Side-chain swaps in a minibinder for ribosome-binding factor A

The starting design is a helical minibinder of 91 residues that lays its second and third helices, and the beginning of its fourth, against ribosome-binding factor A from Microcystis. Nothing was measured in the lab: all structures and effects on binding are computed.

Target: MANDRRVSRVSSLIKREVSQMLLMEIKDDRVGAGMVSVTDVDLSHDLQHAKIFVSIYGNEDAKAETMAGLKASAGFVRRELGQRIRLRRTPEVVFLEDSSLERGDRMLHLLDHIKTDRPPEDDDSEEE

Starting binder: SADDRLVEELVAKGHREVPNLPSDATLRKVVRAPLRVKKRQGPDAVTSEQLALFIVQVFGEDFARATGAEIRRLAEIVIADLRAYVRRLRQ

In the middle of the interface, binder F54 rests against target M35 and Y57. Toward the edges, binder R40 forms a salt bridge with target E65, and binder R72 forms one with target D112. Each step alters the binder and is judged against the best design so far.

The first swap is Q41L, in helix 2, where the glutamine touches target A62. Carrying it, the binder is predicted to bind better than the start. The pose shifts, and leucine reaches both A62 and E65, probably offering this target helix a better nonpolar surface. The swap is kept.

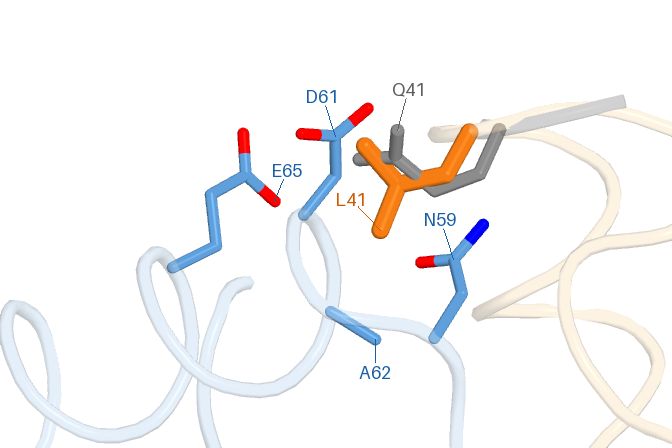
Q41L beside target N59, D61, A62 and E65, with the old side chain gray, the new one orange and target residues blue. The close-ups each come from a single predicted structure, whose polar contacts are dashed; the text goes by what most predictions agree on, which may be fewer bonds.

Next, L41F replaces that leucine, while F54W replaces a helix 3 ring lying against target G34, M35 and Y57. The pair is expected to strengthen binding. F41 spans target D61, A62 and E65, and W54 hydrogen-bonds to the backbone of target V36. Either could explain the gain, and both are carried forward.

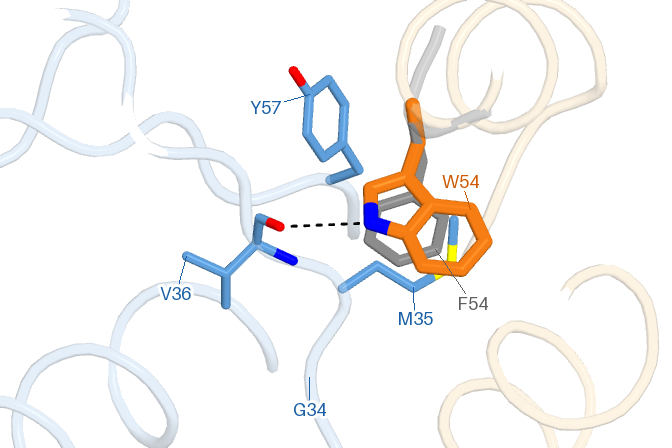
F54W with target G34, M35, V36 and Y57.

K29L changes a helix 2 lysine that has no lasting contact with the target. Given this swap, predicted binding rises. In an adjusted pose, leucine meets target I26 and K27, apparently adding a hydrophobic foothold, and binder R36 gains a salt bridge to target D29. This becomes the best design so far.

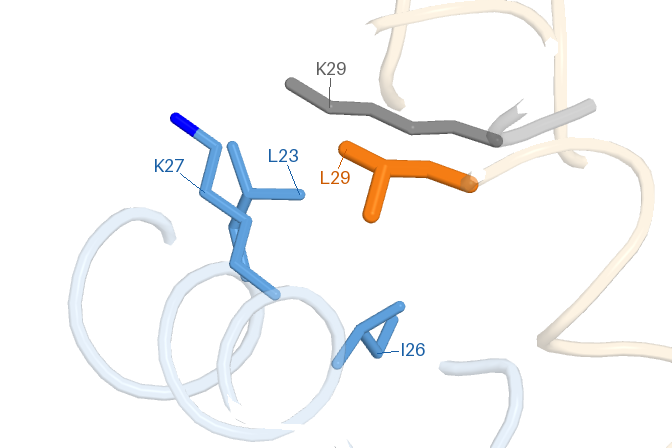
K29L with target L23, I26 and K27.

F41R puts a charge in place of the ring covering target D61, A62 and E65. Carrying it, the binder is greatly impaired in modelled binding, so F41 stays. Arginine pairs with target E65, but the pose moves and binder L29 leaves its patch. A salt bridge seems a poor substitute for the ring's packing.

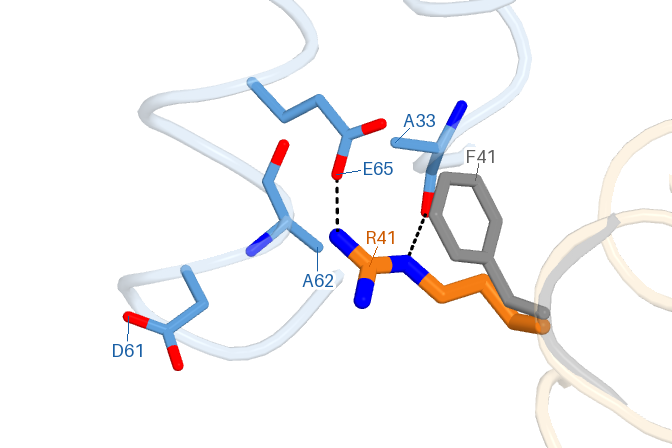
F41R with target A33, D61, A62 and E65, the old binder laid onto the new pose.

L29Y enlarges the side chain resting on target I26 and K27. The prediction is that it weakens binding, and it is dropped. Tyrosine lies against target L23 instead, perhaps because it is too bulky for the leucine's place.

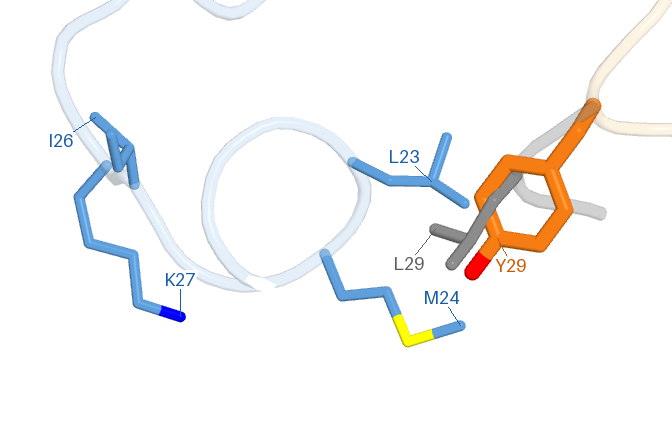
L29Y with target L23, M24, I26 and K27.

A45V alters a loop residue whose backbone hydrogen-bonds to that of target N59. Computed binding drops, and alanine is retained. Valine presses against target G58 and N59, while binder Q50 loses its hydrogen bond to the G58 backbone. The branched side chain may crowd the two loops.

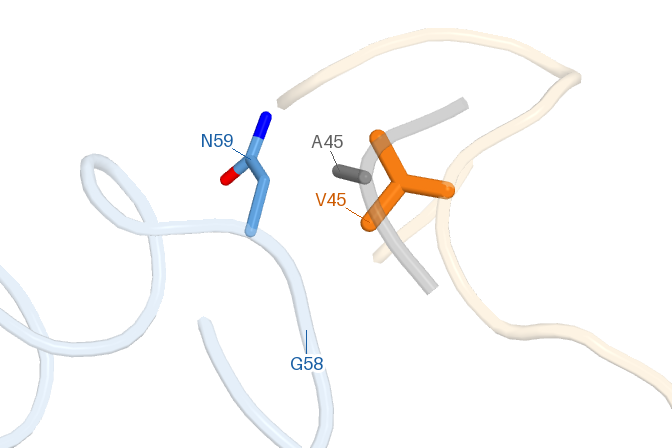
A45V with target G58 and N59.

Q57H replaces a helix 3 glutamine touching target S37. With histidine, the binder is predicted to bind less well, so Q57 remains. The ring adds contact with target M107 and a hydrogen bond to target Y57, but binder L29 and R36 lose interactions, which may cost more.

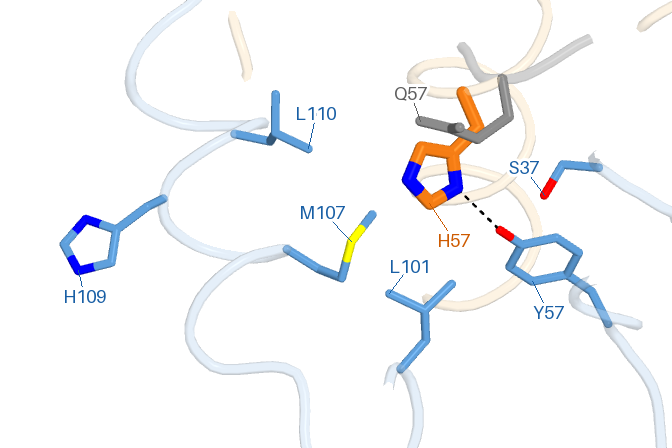
Q57H with target S37, Y57 and M107.

The next step combines E49R, at a glutamate grazing target M107, with F59D, at a ring resting on target L23. Together they are expected to weaken binding greatly, and neither is kept. R49 hydrogen-bonds to the backbone of target E102, while D59 finds no stable partner. Losing the hydrophobic contact is a plausible cause, though the swaps cannot be separated.

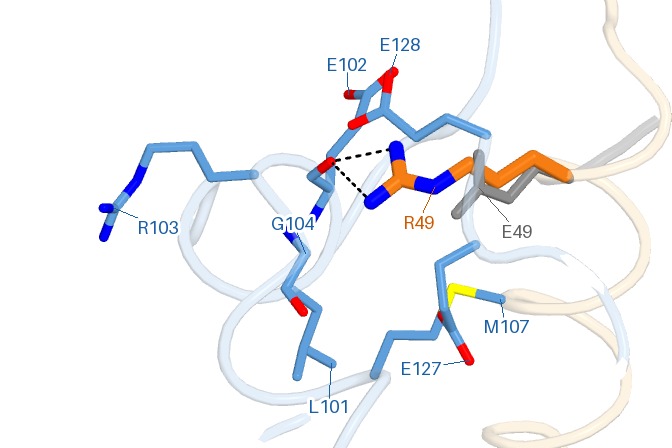
E49R with target L101, E102, R103, G104 and M107.

F41N trades the ring on target D61, A62 and E65 for a short amide. Predicted binding falls steeply, and the swap is discarded. Asparagine hydrogen-bonds to the backbone of target A33 and seems too small and polar to cover the helix.

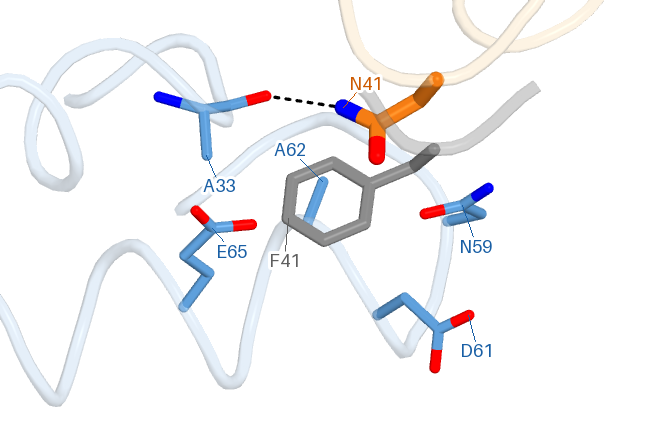
F41N with target A33, N59, D61, A62 and E65.

F41A cuts the same ring back to a methyl group. Carrying it, the binder is far poorer in computed binding, so phenylalanine again stays. Alanine only brushes target N59. Because it introduces no polar group, the result suggests that the missing nonpolar surface itself matters.

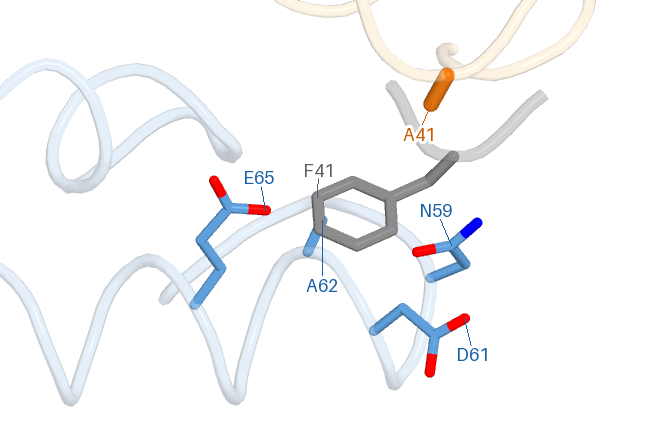
F41A with target N59, D61, A62 and E65.

R72K changes a helix 4 arginine that, in the best design so far, no longer holds the target. The expectation is that binding is unchanged, and the swap is not adopted. Lysine also stays clear of the target, which probably explains the indifference.

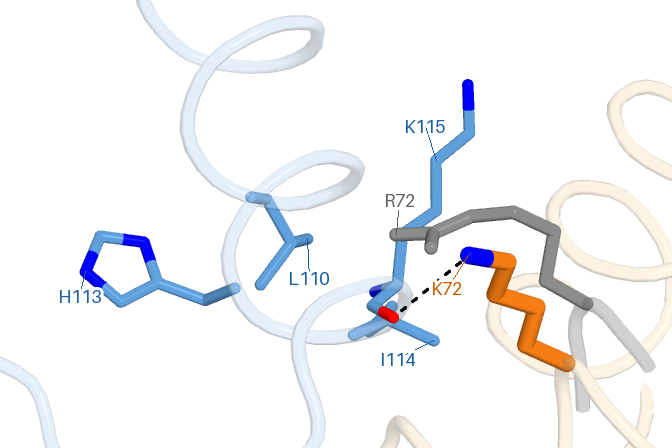
R72K with target L110, H113, I114 and K115.

T67S removes a methyl group from a loop threonine touching target D117. Modelled binding stays level, and T67 is retained. Serine just skims target D112 and K115, suggesting that the D117 contact contributes little.

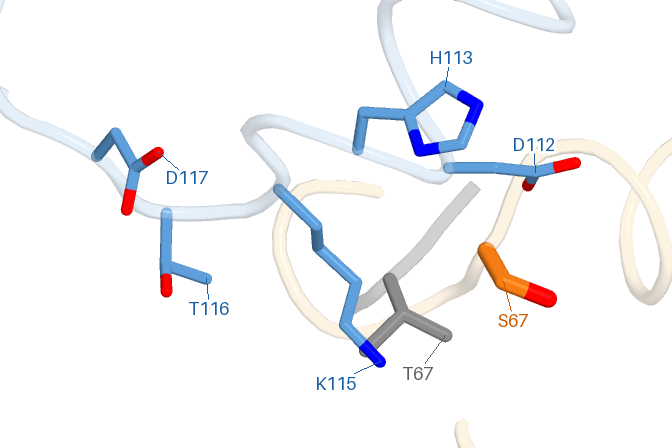
T67S with target D112, K115 and D117.

W54V shrinks the residue that lies on target I26, M35 and Y57 and bonds to the V36 backbone. With valine, the binder is severely impaired in predicted binding, and the swap is rejected. No reliable pose emerges, so new contacts cannot be described. Valine presumably leaves this central site underfilled.

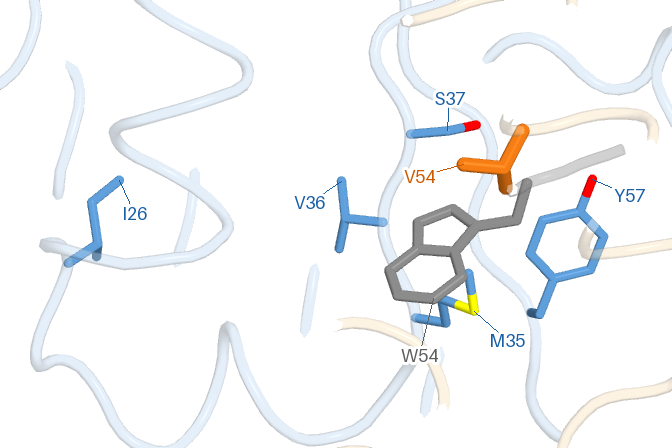
W54V with target I26, M35, V36, S37 and Y57.

R36N and V46Y come together, changing the arginine paired with target D29 and a loop valine on target M35. The forecast is much weaker binding, and both are set aside. N36 touches target A33, while Y46 stays on M35. The lost salt bridge, the added bulk or both may be responsible.

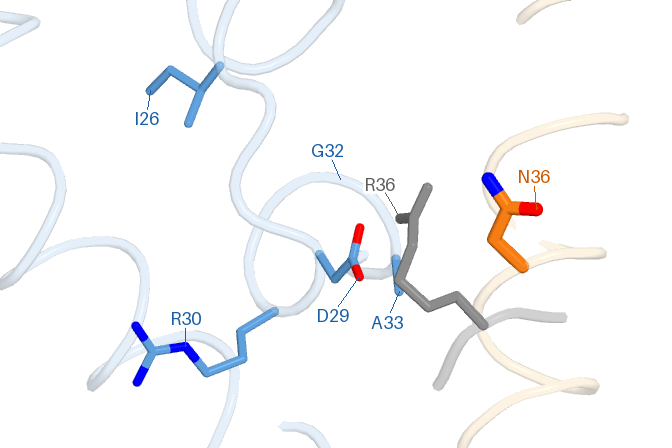
R36N with target D29, R30, G32 and A33.

F59W enlarges the helix 3 ring on target L23. Given this swap, predicted binding declines, so F59 stays. Tryptophan still touches L23, but binder L29 and W54 both lose target I26, as though the larger ring displaces its neighbours.

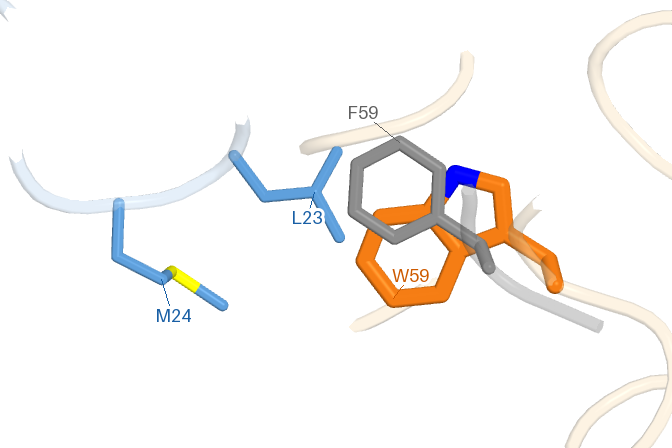
F59W with target L23 and M24.

T67Y puts a ring at the loop position touching target D117. Carrying it, the binder is computed to bind more weakly, and the swap is dropped. Tyrosine settles on nothing, and binder F59 loses target L23 as the pose moves. The local contacts do not explain that movement.

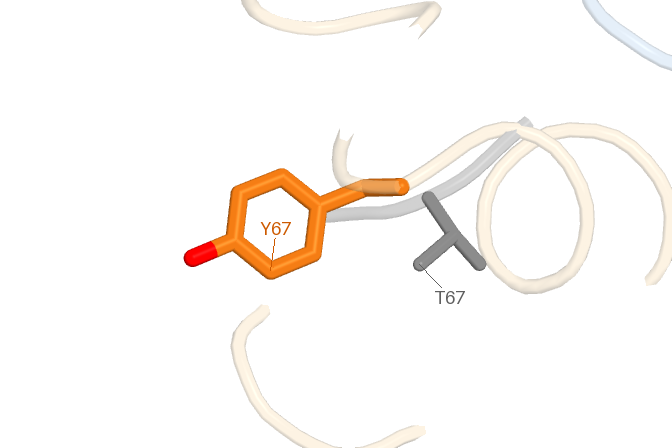
T67Y, the old binder laid onto the new pose, with no target residue near enough to draw.

W54F restores the original ring on target I26, M35 and Y57, while G68Y replaces a helix 4 glycine grazing target H113. The pair is predicted to leave binding about the same and is not adopted. F54 keeps all three packing partners without the hydrogen bond to target V36, and Y68 makes no lasting contact. Unless the swaps offset each other, aromatic packing seems to matter more than that bond.

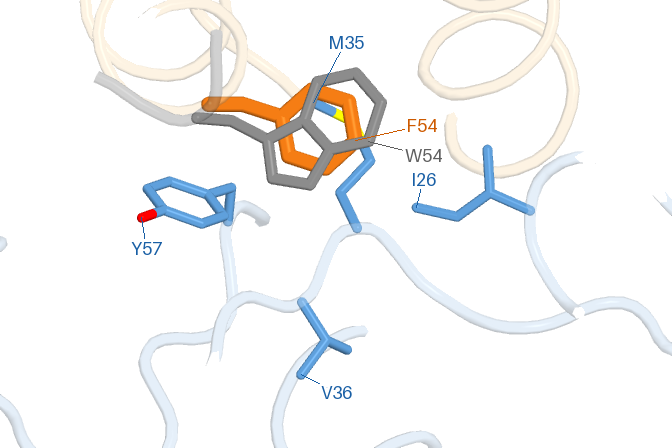
W54F with target I26, M35, V36 and Y57.

V37R replaces a helix 2 valine lying on target M35. Computed binding drops sharply, and valine stays. Arginine keeps that contact and hydrogen-bonds to target T66, but binder L29 and W54 come away from target I26. A long, charged side chain may fit here only by moving the binder.

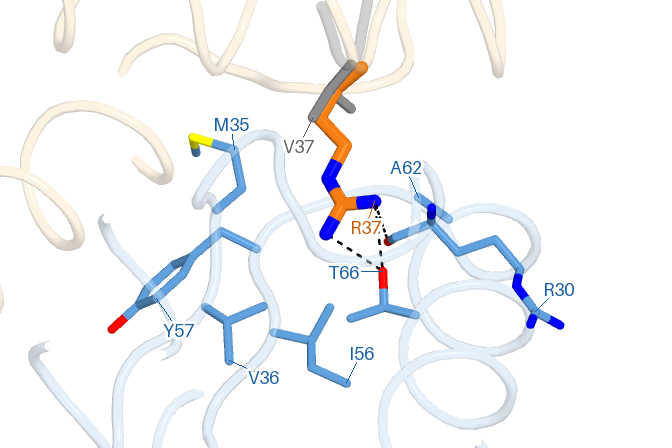
V37R with target M35, Y57, A62 and T66.

The best design overall is the one from the third step, carrying K29L, Q41F and F54W. It is predicted to bind far better than the start, and its interface is modelled with confidence.

Final binder: SADDRLVEELVAKGHREVPNLPSDATLRLVVRAPLRVKKRFGPDAVTSEQLALWIVQVFGEDFARATGAEIRRLAEIVIADLRAYVRRLRQ

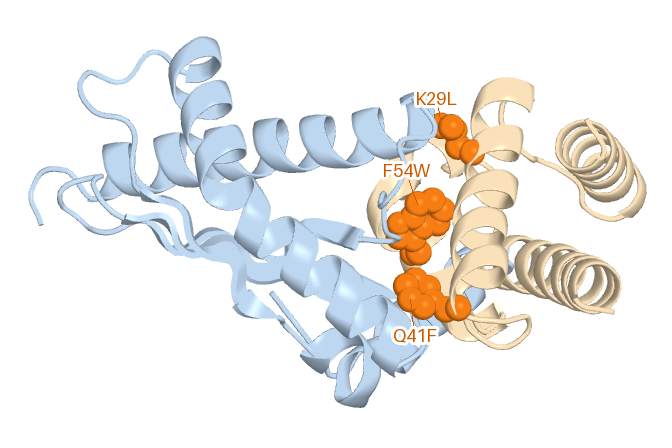
The final complex, target pale blue and binder pale orange, with side chains that differ from the start as orange spheres.

For this target, the predictions favor well-fitted hydrophobic side chains at three binder positions. Position 41 does best with phenylalanine across target D61, A62 and E65, and poorly with arginine, asparagine or alanine. Position 54 wants an aromatic ring on target I26, M35 and Y57, either tryptophan or apparently phenylalanine. Position 29 prefers leucine, against target I26 and K27, to lysine or tyrosine.

Around these, the predictions favor compact binder residues at V37 and A45, glutamine at 57 beside target S37, and phenylalanine at 59 on target L23. The salt bridge from binder R36 to target D29 may also help, though R36 was never swapped alone. Binder positions 67 and 72 tolerate conservative changes.

The swaps to avoid are those that remove the rings at 41 or 54, or add bulk at 29, 37, 45, 59 or 67. A new hydrogen bond or salt bridge is no guarantee of better predicted binding, especially when the pose shifts and binder L29 loses its hold on target I26 and K27.